The target is a helix-turn-helix domain protein from Rhodomicrobium.

Target sequence: MPDKSLSSETSPAEPPKRKRALPVLAKKRAPDSQPEREIFARNLRKSRIDAGLSQRELAAVTGIAQAHISELENAMHNVCIDTMVKLAQAMRKPLFQMFQP

Starting binder, a nanobody numbered sequentially along its chain: EVQLQASGGGFVQPGGSLRLSCAASGSTLSDYNVGWFRQAPGKEREFVSAILGRGNPISYYADSVKGRFTISRDNSKNTVYLQMNSLRAEDTATYYCAPFGARFNLDDDDYWGQGTQVTVSS

This is the structural model for those sequences.
């Protein structure tokens, strides 16, 4: 009697866990965010969409890298006043409107 | 998908003027944001000017051309124009027009197609 009684059941491969783009999912509550950064980020995104611009189009017309615009809209980085002015001007808004809740 | 063709380039002396045209066939150009870009030999393609579509009155200009160039749209001719005044040697480049859309990419040479040459020389 051949006795190779240990046949392992081959488990199917585990479903792959998708790698998530964490900064997008955490954009509400960056740990080091100032509230003004979050207000600016929200107003930037809304103003861009209302103007009918993609992030790439806004990048092209401002000279700001698209990746940087994405980070700013997710409140992930400080923004200097010159960059804020450039973005507000592209939206045809006075800068103070970018800080209204 | 809209197809655009740039035209109107030529040779001009410094201080001169040219008007470039960006014409569409098959699609209504007024629905699109349209941009002008330029590339000199050995340099990266750079933004020049853009006009928003769908009745949005906003236009944009690179700092280097602001006050000298004017972008406009004529919906009856399905055409966007770039009026270039006070031309300088630094404006010498191939000029391209393209719609902004989901497939917009400054680095994609197939996206840009043919351009029109502007040469500013004394």
């Amino acid at each position: 009697m051949p006795d190779k009684s240990l046949s392992s059941e081959t488990s199917p491969a585990e479903p792959p866990k998708r790698k998530r783009a964490l900064p997008v999912l955490a954009k509400k509550r960056a740990p080091d965010s100032q509230p003004e950064r979050e207000i600016f980020a929200r107003n930037l995104r809304k103003s861009r969409i209302d103007a009918g611009l993609s992030q790439r189009e806004l990048a092209a017309v401002t000279g700001i890298a698209q990746a940087h615009i994405s980070e700013l809209e997710n409140a992930m980085h400080n923004v200097c006043i010159d960059t804020m002015v450039k973005l507000a001007q592209a939206m045809r808004k006075p800068l103070f409107q970018m800080f209204q809740p | 998908e809209v197809q655009l063709q740039a035209s109107g380039g030529g040779f001009v002396q410094p201080g001169g003027s040219l008007r470039l045209s960006c014409a569409a066939s098959g699609s209504t150009l007024s629905d699109y944001n349209v941009g002008w870009f330029r590339q000199a030999p050995g340099k990266e393609r750079e933004f020049v000017s853009a006009i928003l579509g769908r009745g949005n009155p906003i236009s944009y200009y690179a700092d280097s051309v602001k006050g000298r160039f004017t972008i406009s749209r004529d919906n009856s001719k399905n055409t966007v124009y770039l009026q270039m005044n006070s031309l300088r040697a630094e404006d010498t480049a191939t000029y391209y027009c393209a719609p902004f859309g989901a497939r917009f990419n400054l680095d994609d040479d197939d996206y840009w197609g043919q351009g029109t040459q502007v040469t500013v020389s004394s």

All structures and binding outcomes here are computed predictions, with no measured affinities behind them.

## Round 1: Position 100

The first change put leucine in place of the binder's Phe100, a CDR3 residue that packed against target Glu57, Ala60 and Val61. The predicted effect was negative, and the starting design remained the current lead. The variant could not be placed confidently on the target, perhaps because the smaller side chain covered this patch less well in these surroundings.

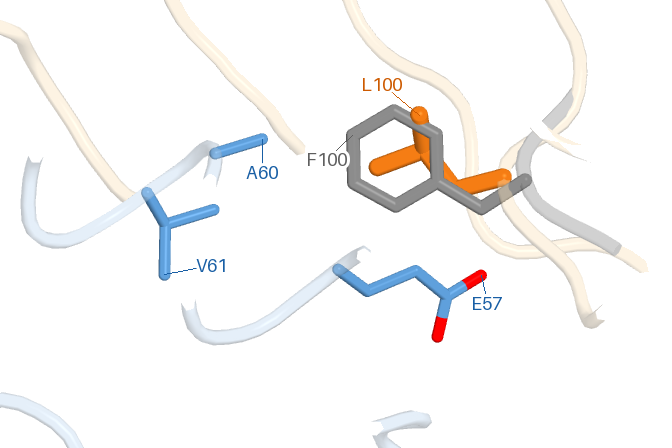
Leucine (new, orange) in place of Phe100 (old, gray), overlaid on the earlier pose by target Glu57, Ala60 and Val61 (blue). Each close-up shows one of several predicted models, with close polar atoms joined by dashes; some don't hold up in repeat predictions, and the text doesn't count them.

## Round 2: Position 56

Tyrosine went in place of Asn56, which hydrogen-bonded from CDR2 to the backbone of target Ala51. This was predicted to destabilize the complex and was dropped. The ring lay against target Asp50, Ala51 and Gly52, but that packing apparently did not repay the lost hydrogen bond.

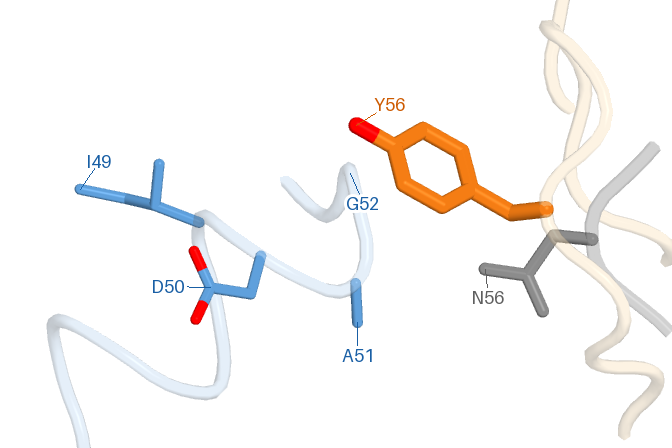
Tyrosine in place of Asn56, beside target Asp50, Ala51 and Gly52.

## Round 3: Positions 58 and 100

Tyrosine in place of Ile58, a CDR2 residue resting on target Arg92, accompanied leucine in place of Phe100, which covered target Glu57, Ala60 and Val61. The predicted effect was positive, and the pair entered the current lead. Both residues kept their partners as the binder shifted, and its Arg103 came to rest against target Arg56 despite their like charges. Since leucine alone had been unfavorable, Tyr58 probably made the difference, perhaps by offering the target's arginine a broad aromatic face.

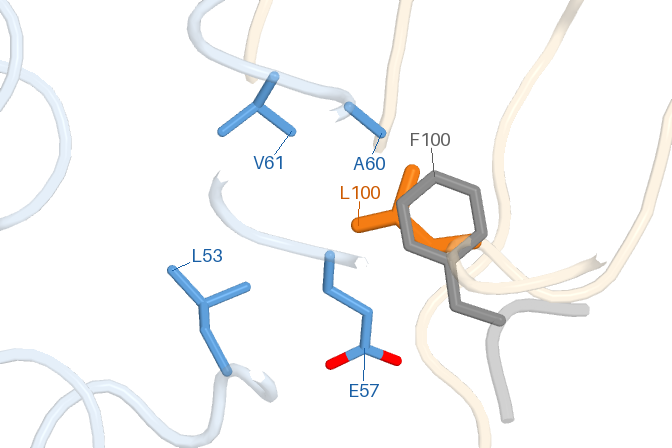
Leucine in place of Phe100, overlaid in the new pose near target Leu53, Glu57, Ala60 and Val61.

## Round 4: Positions 52 and 103

This round tried methionine in place of Leu52, which grazed target Ala51 and Leu53 from CDR2, and tyrosine in place of Arg103, which lay on target Arg56. Strong destabilization was predicted, and neither was kept. No reliable pose emerged. Removing a like-charge pairing was evidently not enough, though either change could have caused the loss.

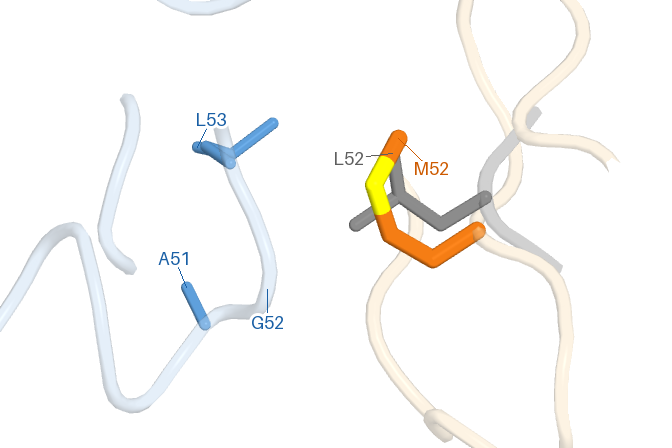
Methionine in place of Leu52, near target Ala51, Gly52 and Leu53.

## Round 5: Positions 33 and 101

Asn33 in CDR1 hydrogen-bonded to target Glu57 and the backbone of target Gly52, while Gly101 in CDR3 brushed target Arg56 and Glu57. Tyrosine in place of Asn33 and isoleucine in place of Gly101 had a strongly negative predicted effect and were discarded. The binding mode became uncertain. A ring might have disrupted the compact amide's bonds, or isoleucine might have lacked room.

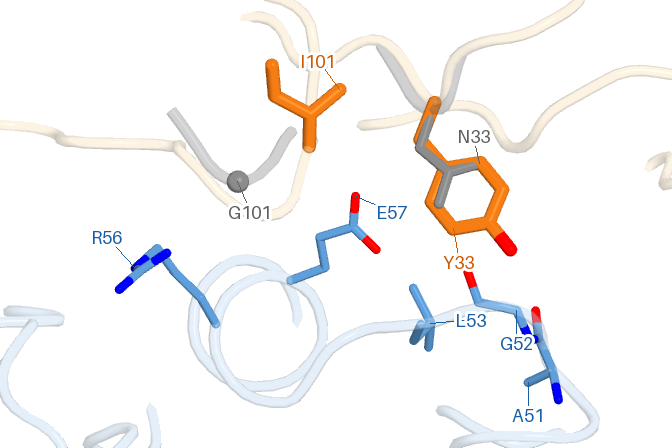
Tyrosine in place of Asn33 and isoleucine in place of Gly101, overlaid on the earlier pose near target Gly52, Arg56 and Glu57.

## Round 6: Positions 101 and 103

Tryptophan went in place of both Gly101, at the edge of target Arg56 and Glu57, and Arg103, against target Arg56. The pair was predicted to destabilize the complex severely, so the current lead stood. No convincing arrangement was found, possibly because two large rings crowded this side of CDR3.

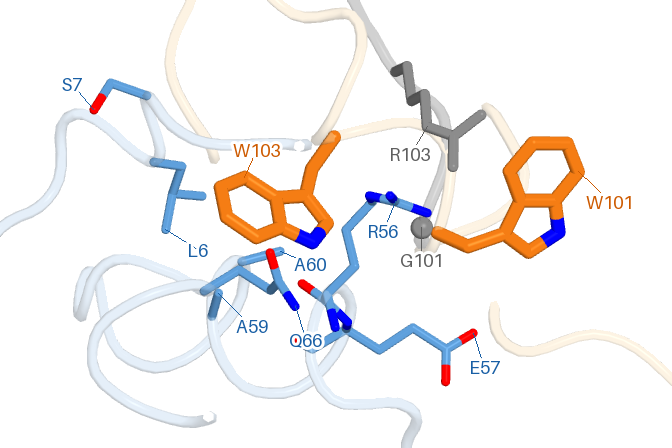
Tryptophans in place of Gly101 and Arg103, overlaid on the earlier pose near target Arg56, Glu57 and Ala60.

## Round 7: Position 104

Leucine was tried in place of Phe104, a CDR3 residue with no lasting target contact. It was predicted to stabilize the complex and joined the current lead. Leucine also stayed clear of the target, but the pose moved and the binder's framework Tyr60 gained a hydrogen bond to target Arg92. The benefit was presumably indirect, perhaps through the shape of the loop.

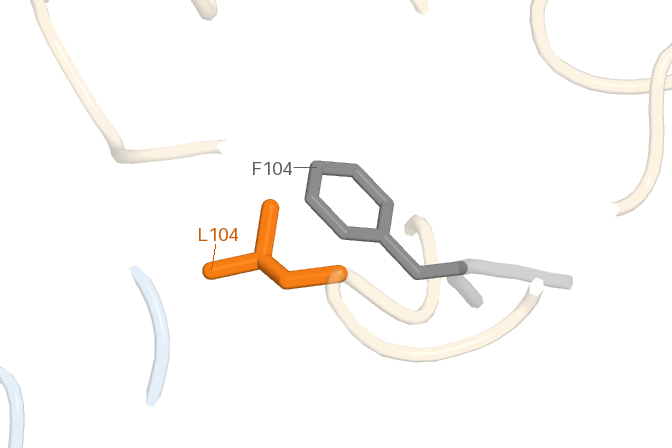
Leucine in place of Phe104, overlaid in the new pose with no target residue close enough to draw.

## Round 8: Positions 56 and 107

Alanine in place of Asn56, which bonded to the backbone of target Ala51, came with glycine in place of Asp107, a CDR3 residue without a steady partner. The predicted effect was strongly negative, and the variant was set aside. Neither new residue held the target. On the binder, Tyr60 lost its hydrogen bond to target Arg92 while the Ser59 backbone gained one. The lost bonds or a looser CDR3 might have been responsible.

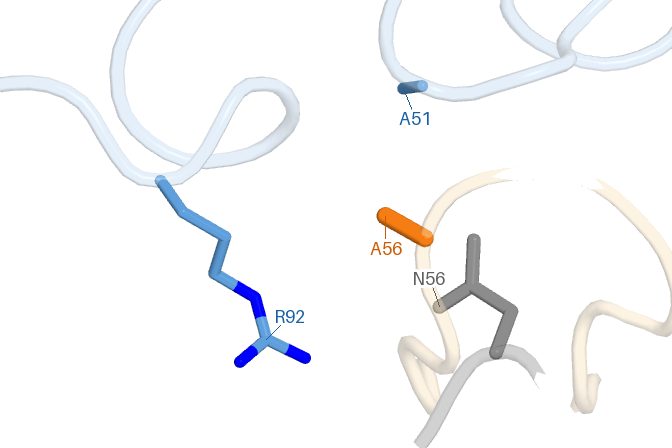
Alanine in place of Asn56, with target Ala51 and Arg92.

## Round 9: Positions 31 and 56

Threonine went in place of Asp31, a CDR1 residue lacking steady contact, and alanine in place of Asn56, the partner of target Ala51. Together they were predicted to stabilize the complex, giving a new current lead. In a shifted pose, Ala56 packed against target Ala51 and their backbones hydrogen-bonded. The binder's Arg54 formed a salt bridge with target Glu57, and its Ser59 backbone replaced Tyr60 in bonding to target Arg92. Thr31 made no steady contact. A small residue may have let CDR2 approach closely, but the contrast with round 8 suggested that alanine's value depended on its companion change.

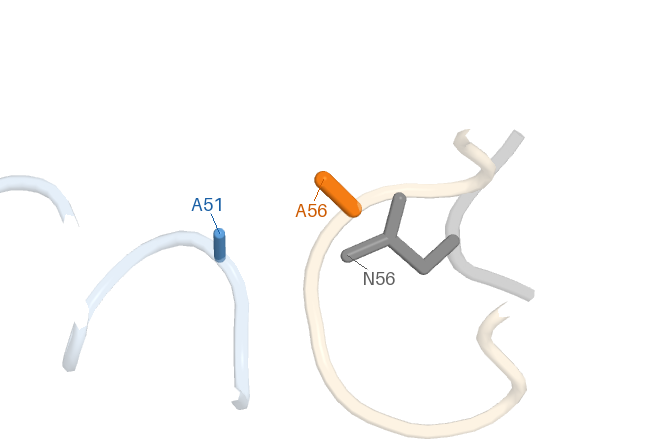
Alanine in place of Asn56, overlaid in the new pose beside target Ala51.

## Round 10: Positions 58 and 100

Tyr58 now packed against target Ala51 and Arg92, and Leu100 against target Glu57 and Val61. Arginine in place of Tyr58, with glutamine in place of Leu100, was predicted to destabilize the complex greatly and went no further. The pose was unresolved. Arginine might have repelled target Arg92, while polar glutamine was probably a poor partner for valine.

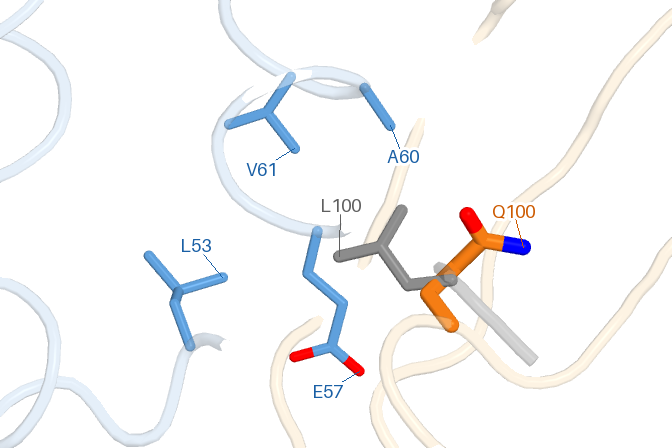
Glutamine in place of Leu100, overlaid on the earlier pose by target Leu53, Glu57, Ala60 and Val61.

## Round 11: Position 100

The sole change was lysine in place of Leu100, which lay against target Glu57 and Val61. Its predicted effect was sharply negative, leaving the current lead intact. No dependable pose was obtained. Although the target's glutamate offered an opposite charge, this position seemed to need nonpolar packing more.

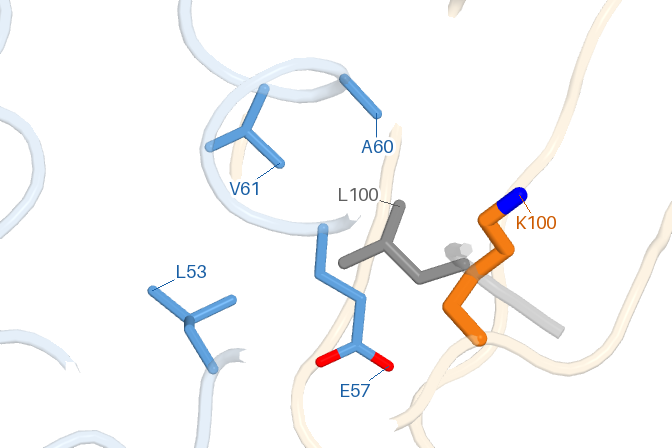
Lysine in place of Leu100, overlaid on the earlier pose near target Glu57 and Val61.

## Round 12: Positions 58 and 100

Arginine in place of Tyr58, the ring on target Ala51 and Arg92, was paired with valine in place of Leu100, the contact to target Glu57 and Val61. A large negative effect was predicted, and both were dropped. The binder's position was again uncertain. Valine preserved nonpolar character, but its shorter reach or the charge at position 58 could have undone the fit.

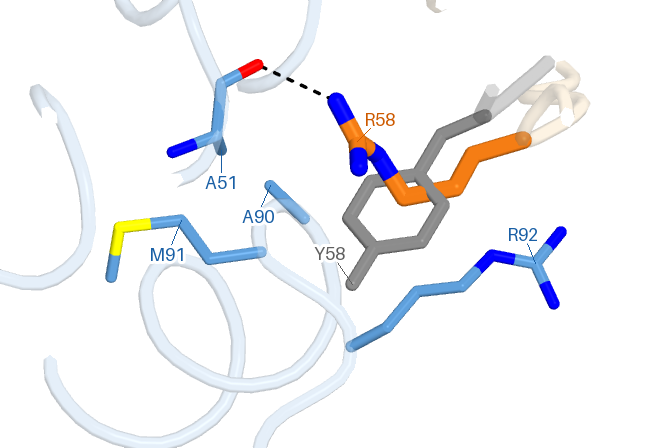
Arginine in place of Tyr58, near target Ala51, Ala90, Met91 and Arg92.

## Round 13: Positions 58 and 100

Valine went in place of Tyr58, which covered target Ala51 and Arg92, and alanine in place of Leu100, which met target Glu57 and Val61. The complex was predicted to be greatly destabilized, and the current lead held. No trustworthy pose appeared. With no charge added, lost packing surface was the likeliest explanation.

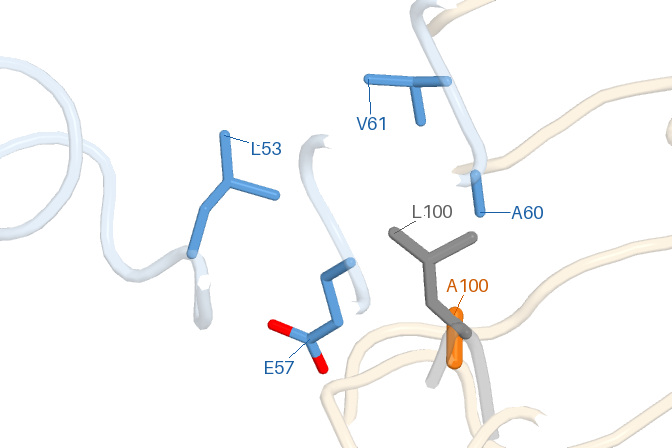
Alanine in place of Leu100, overlaid on the earlier pose by target Leu53, Glu57, Ala60 and Val61.

## Round 14: Positions 54 and 55

In CDR2, Arg54 formed the salt bridge to target Glu57, and Gly55 skimmed target Asp50, Ala51 and Gly52. Tyrosine in place of Arg54 and alanine in place of Gly55 had a heavily negative predicted effect and were not retained. The variant lacked a credible pose. Tyrosine could not supply the charge, and alanine may have strained the loop.

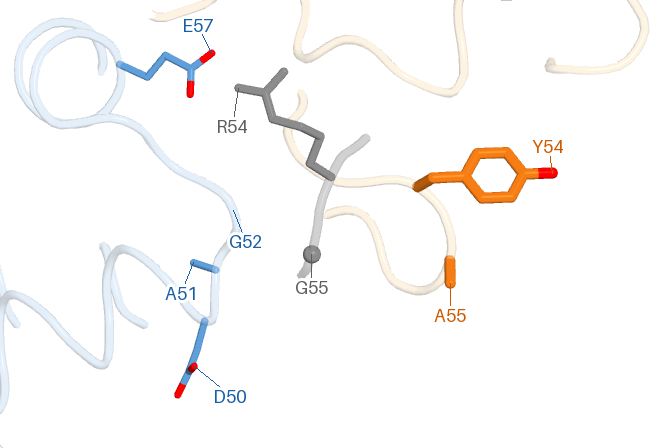
Tyrosine in place of Arg54 and alanine in place of Gly55, overlaid on the earlier pose near target Asp50, Ala51, Gly52 and Glu57.

## Round 15: Positions 100 and 103

Alanine in place of Leu100, which touched target Glu57 and Val61, accompanied aspartate in place of Arg103, which leaned on target Arg56. Severe destabilization was predicted, and the pair was discarded. After a shift in pose, Ala100 retained only target Glu57, and Asp103 scarcely reached target Arg56. Both shorter side chains gave up packing, and the charge reversal yielded no salt bridge to compensate.

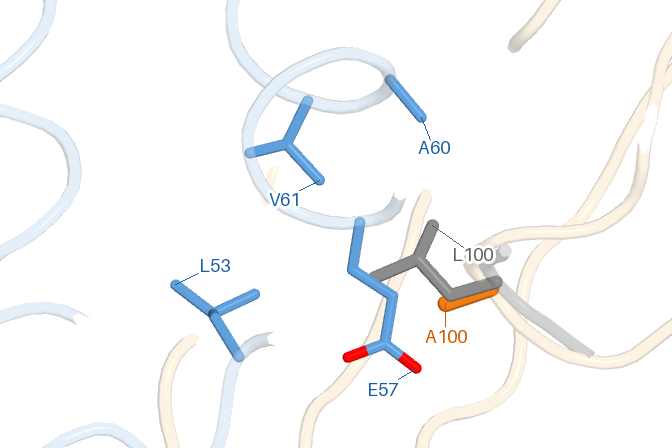
Alanine in place of Leu100, beside target Leu53, Glu57, Ala60 and Val61.

## Round 16: Positions 50 and 101

Glutamate went in place of Ala50, a CDR2 residue just touching target Val61, and alanine in place of Gly101, which grazed target Arg56 and Glu57. The predicted effect was large and negative, so neither carried forward. The complex could not be modelled with confidence. An acid beside a nonpolar patch may have been costly, as might even a methyl group at position 101.

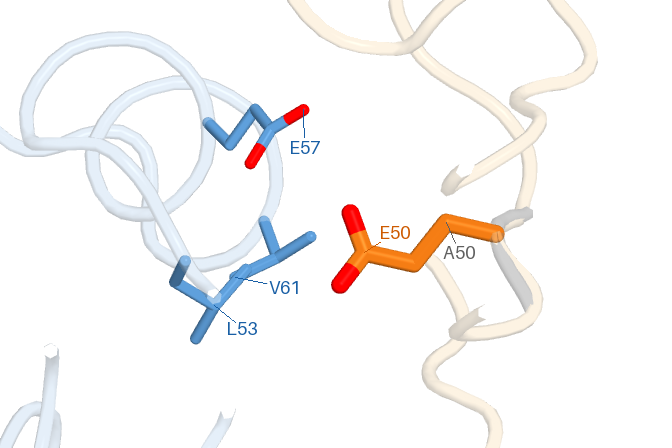
Glutamate in place of Ala50, overlaid on the earlier pose near target Leu53, Glu57 and Val61.

## Round 17: Position 105

Glycine was tested in place of Asn105, a CDR3 residue with no persistent target contact. The predicted effect was essentially neutral, and the current lead kept its asparagine. The pose moved, but glycine found no partner either, suggesting that this side chain mattered little.

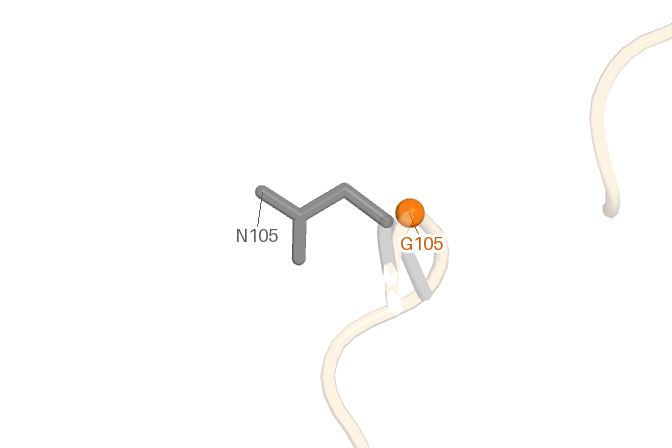
Glycine in place of Asn105, overlaid in the new pose with no target residue near enough to show.

## Round 18: Positions 55 and 59

Methionine in place of Gly55, which lightly met target Asp50, Ala51 and Gly52, came with threonine in place of Ser59, whose backbone bonded to target Arg92. This was predicted to destabilize the complex and was not adopted. Met55 packed against target Ala51 and Gly52, and Thr59 preserved the bond. These contacts did not explain the decline, though losing glycine's backbone freedom might have.

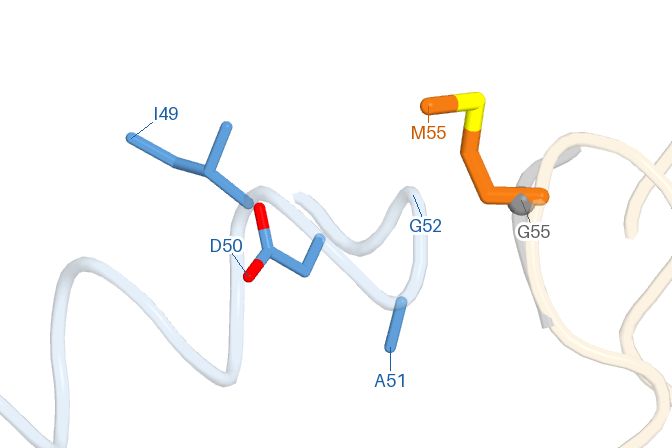
Methionine in place of Gly55, beside target Asp50, Ala51 and Gly52.

## Round 19: Position 55

Arginine went in place of Gly55, next to target Asp50, Ala51 and Gly52. The predicted effect was negative, and glycine stayed. Arginine found no steady partner, and the pose shifted. The binder's Tyr58 gained a hydrogen bond to the backbone of target Ala90, but its Ala56 lost hold of target Ala51 and its Ser59 lost the bond to target Arg92. Glycine probably helped CDR2 sit close.

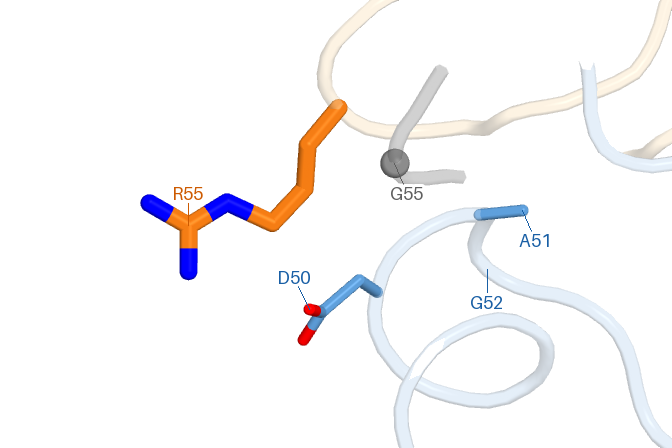
Arginine in place of Gly55, near target Asp50, Ala51 and Gly52.

## The resulting design

The best design came from round 9 and carried Thr31, Ala56, Tyr58, Leu100 and Leu104. Its complex was modelled with confidence and predicted to be far more stable than the starting one.

Final sequence: EVQLQASGGGFVQPGGSLRLSCAASGSTLSTYNVGWFRQAPGKEREFVSAILGRGAPYSYYADSVKGRFTISRDNSKNTVYLQMNSLRAEDTATYYCAPLGARLNLDDDDYWGQGTQVTVSS

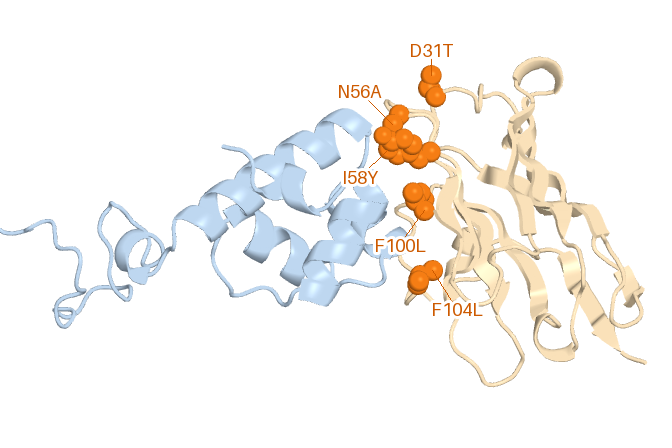
The whole final complex, with the target pale blue, the binder pale orange and side chains differing from the start as orange spheres.

The predictions favored nonpolar cover for target Leu53, Ala60, Val61 and Ala90, supplied by the binder's Phe47, Leu52, Tyr60 and Leu100. Leucine at position 100 was favored only alongside Tyr58, whose ring spanned target Ala51 and Arg92. Target Glu57 took polar partners: a hydrogen bond from the binder's Asn33 and a salt bridge from its Arg54. The target's backbone at Gly52, Ala51 and Ala90 bonded to binder Asn33, Ala56 and Tyr60 respectively, while the binder's Ser59 backbone held target Arg92.

The predictions also favored a compact CDR2, with glycine at position 55 and, in the company of Thr31, alanine at 56. They argued against charge at binder position 100 and bulk at 55 or 56. More tentatively, since these changes came only in pairs, they discouraged a shorter or polar residue at 100, any side chain at 101, an acid at 50, and replacing Asn33, Arg54, Tyr58 or Arg103, even though the last sat beside a like charge.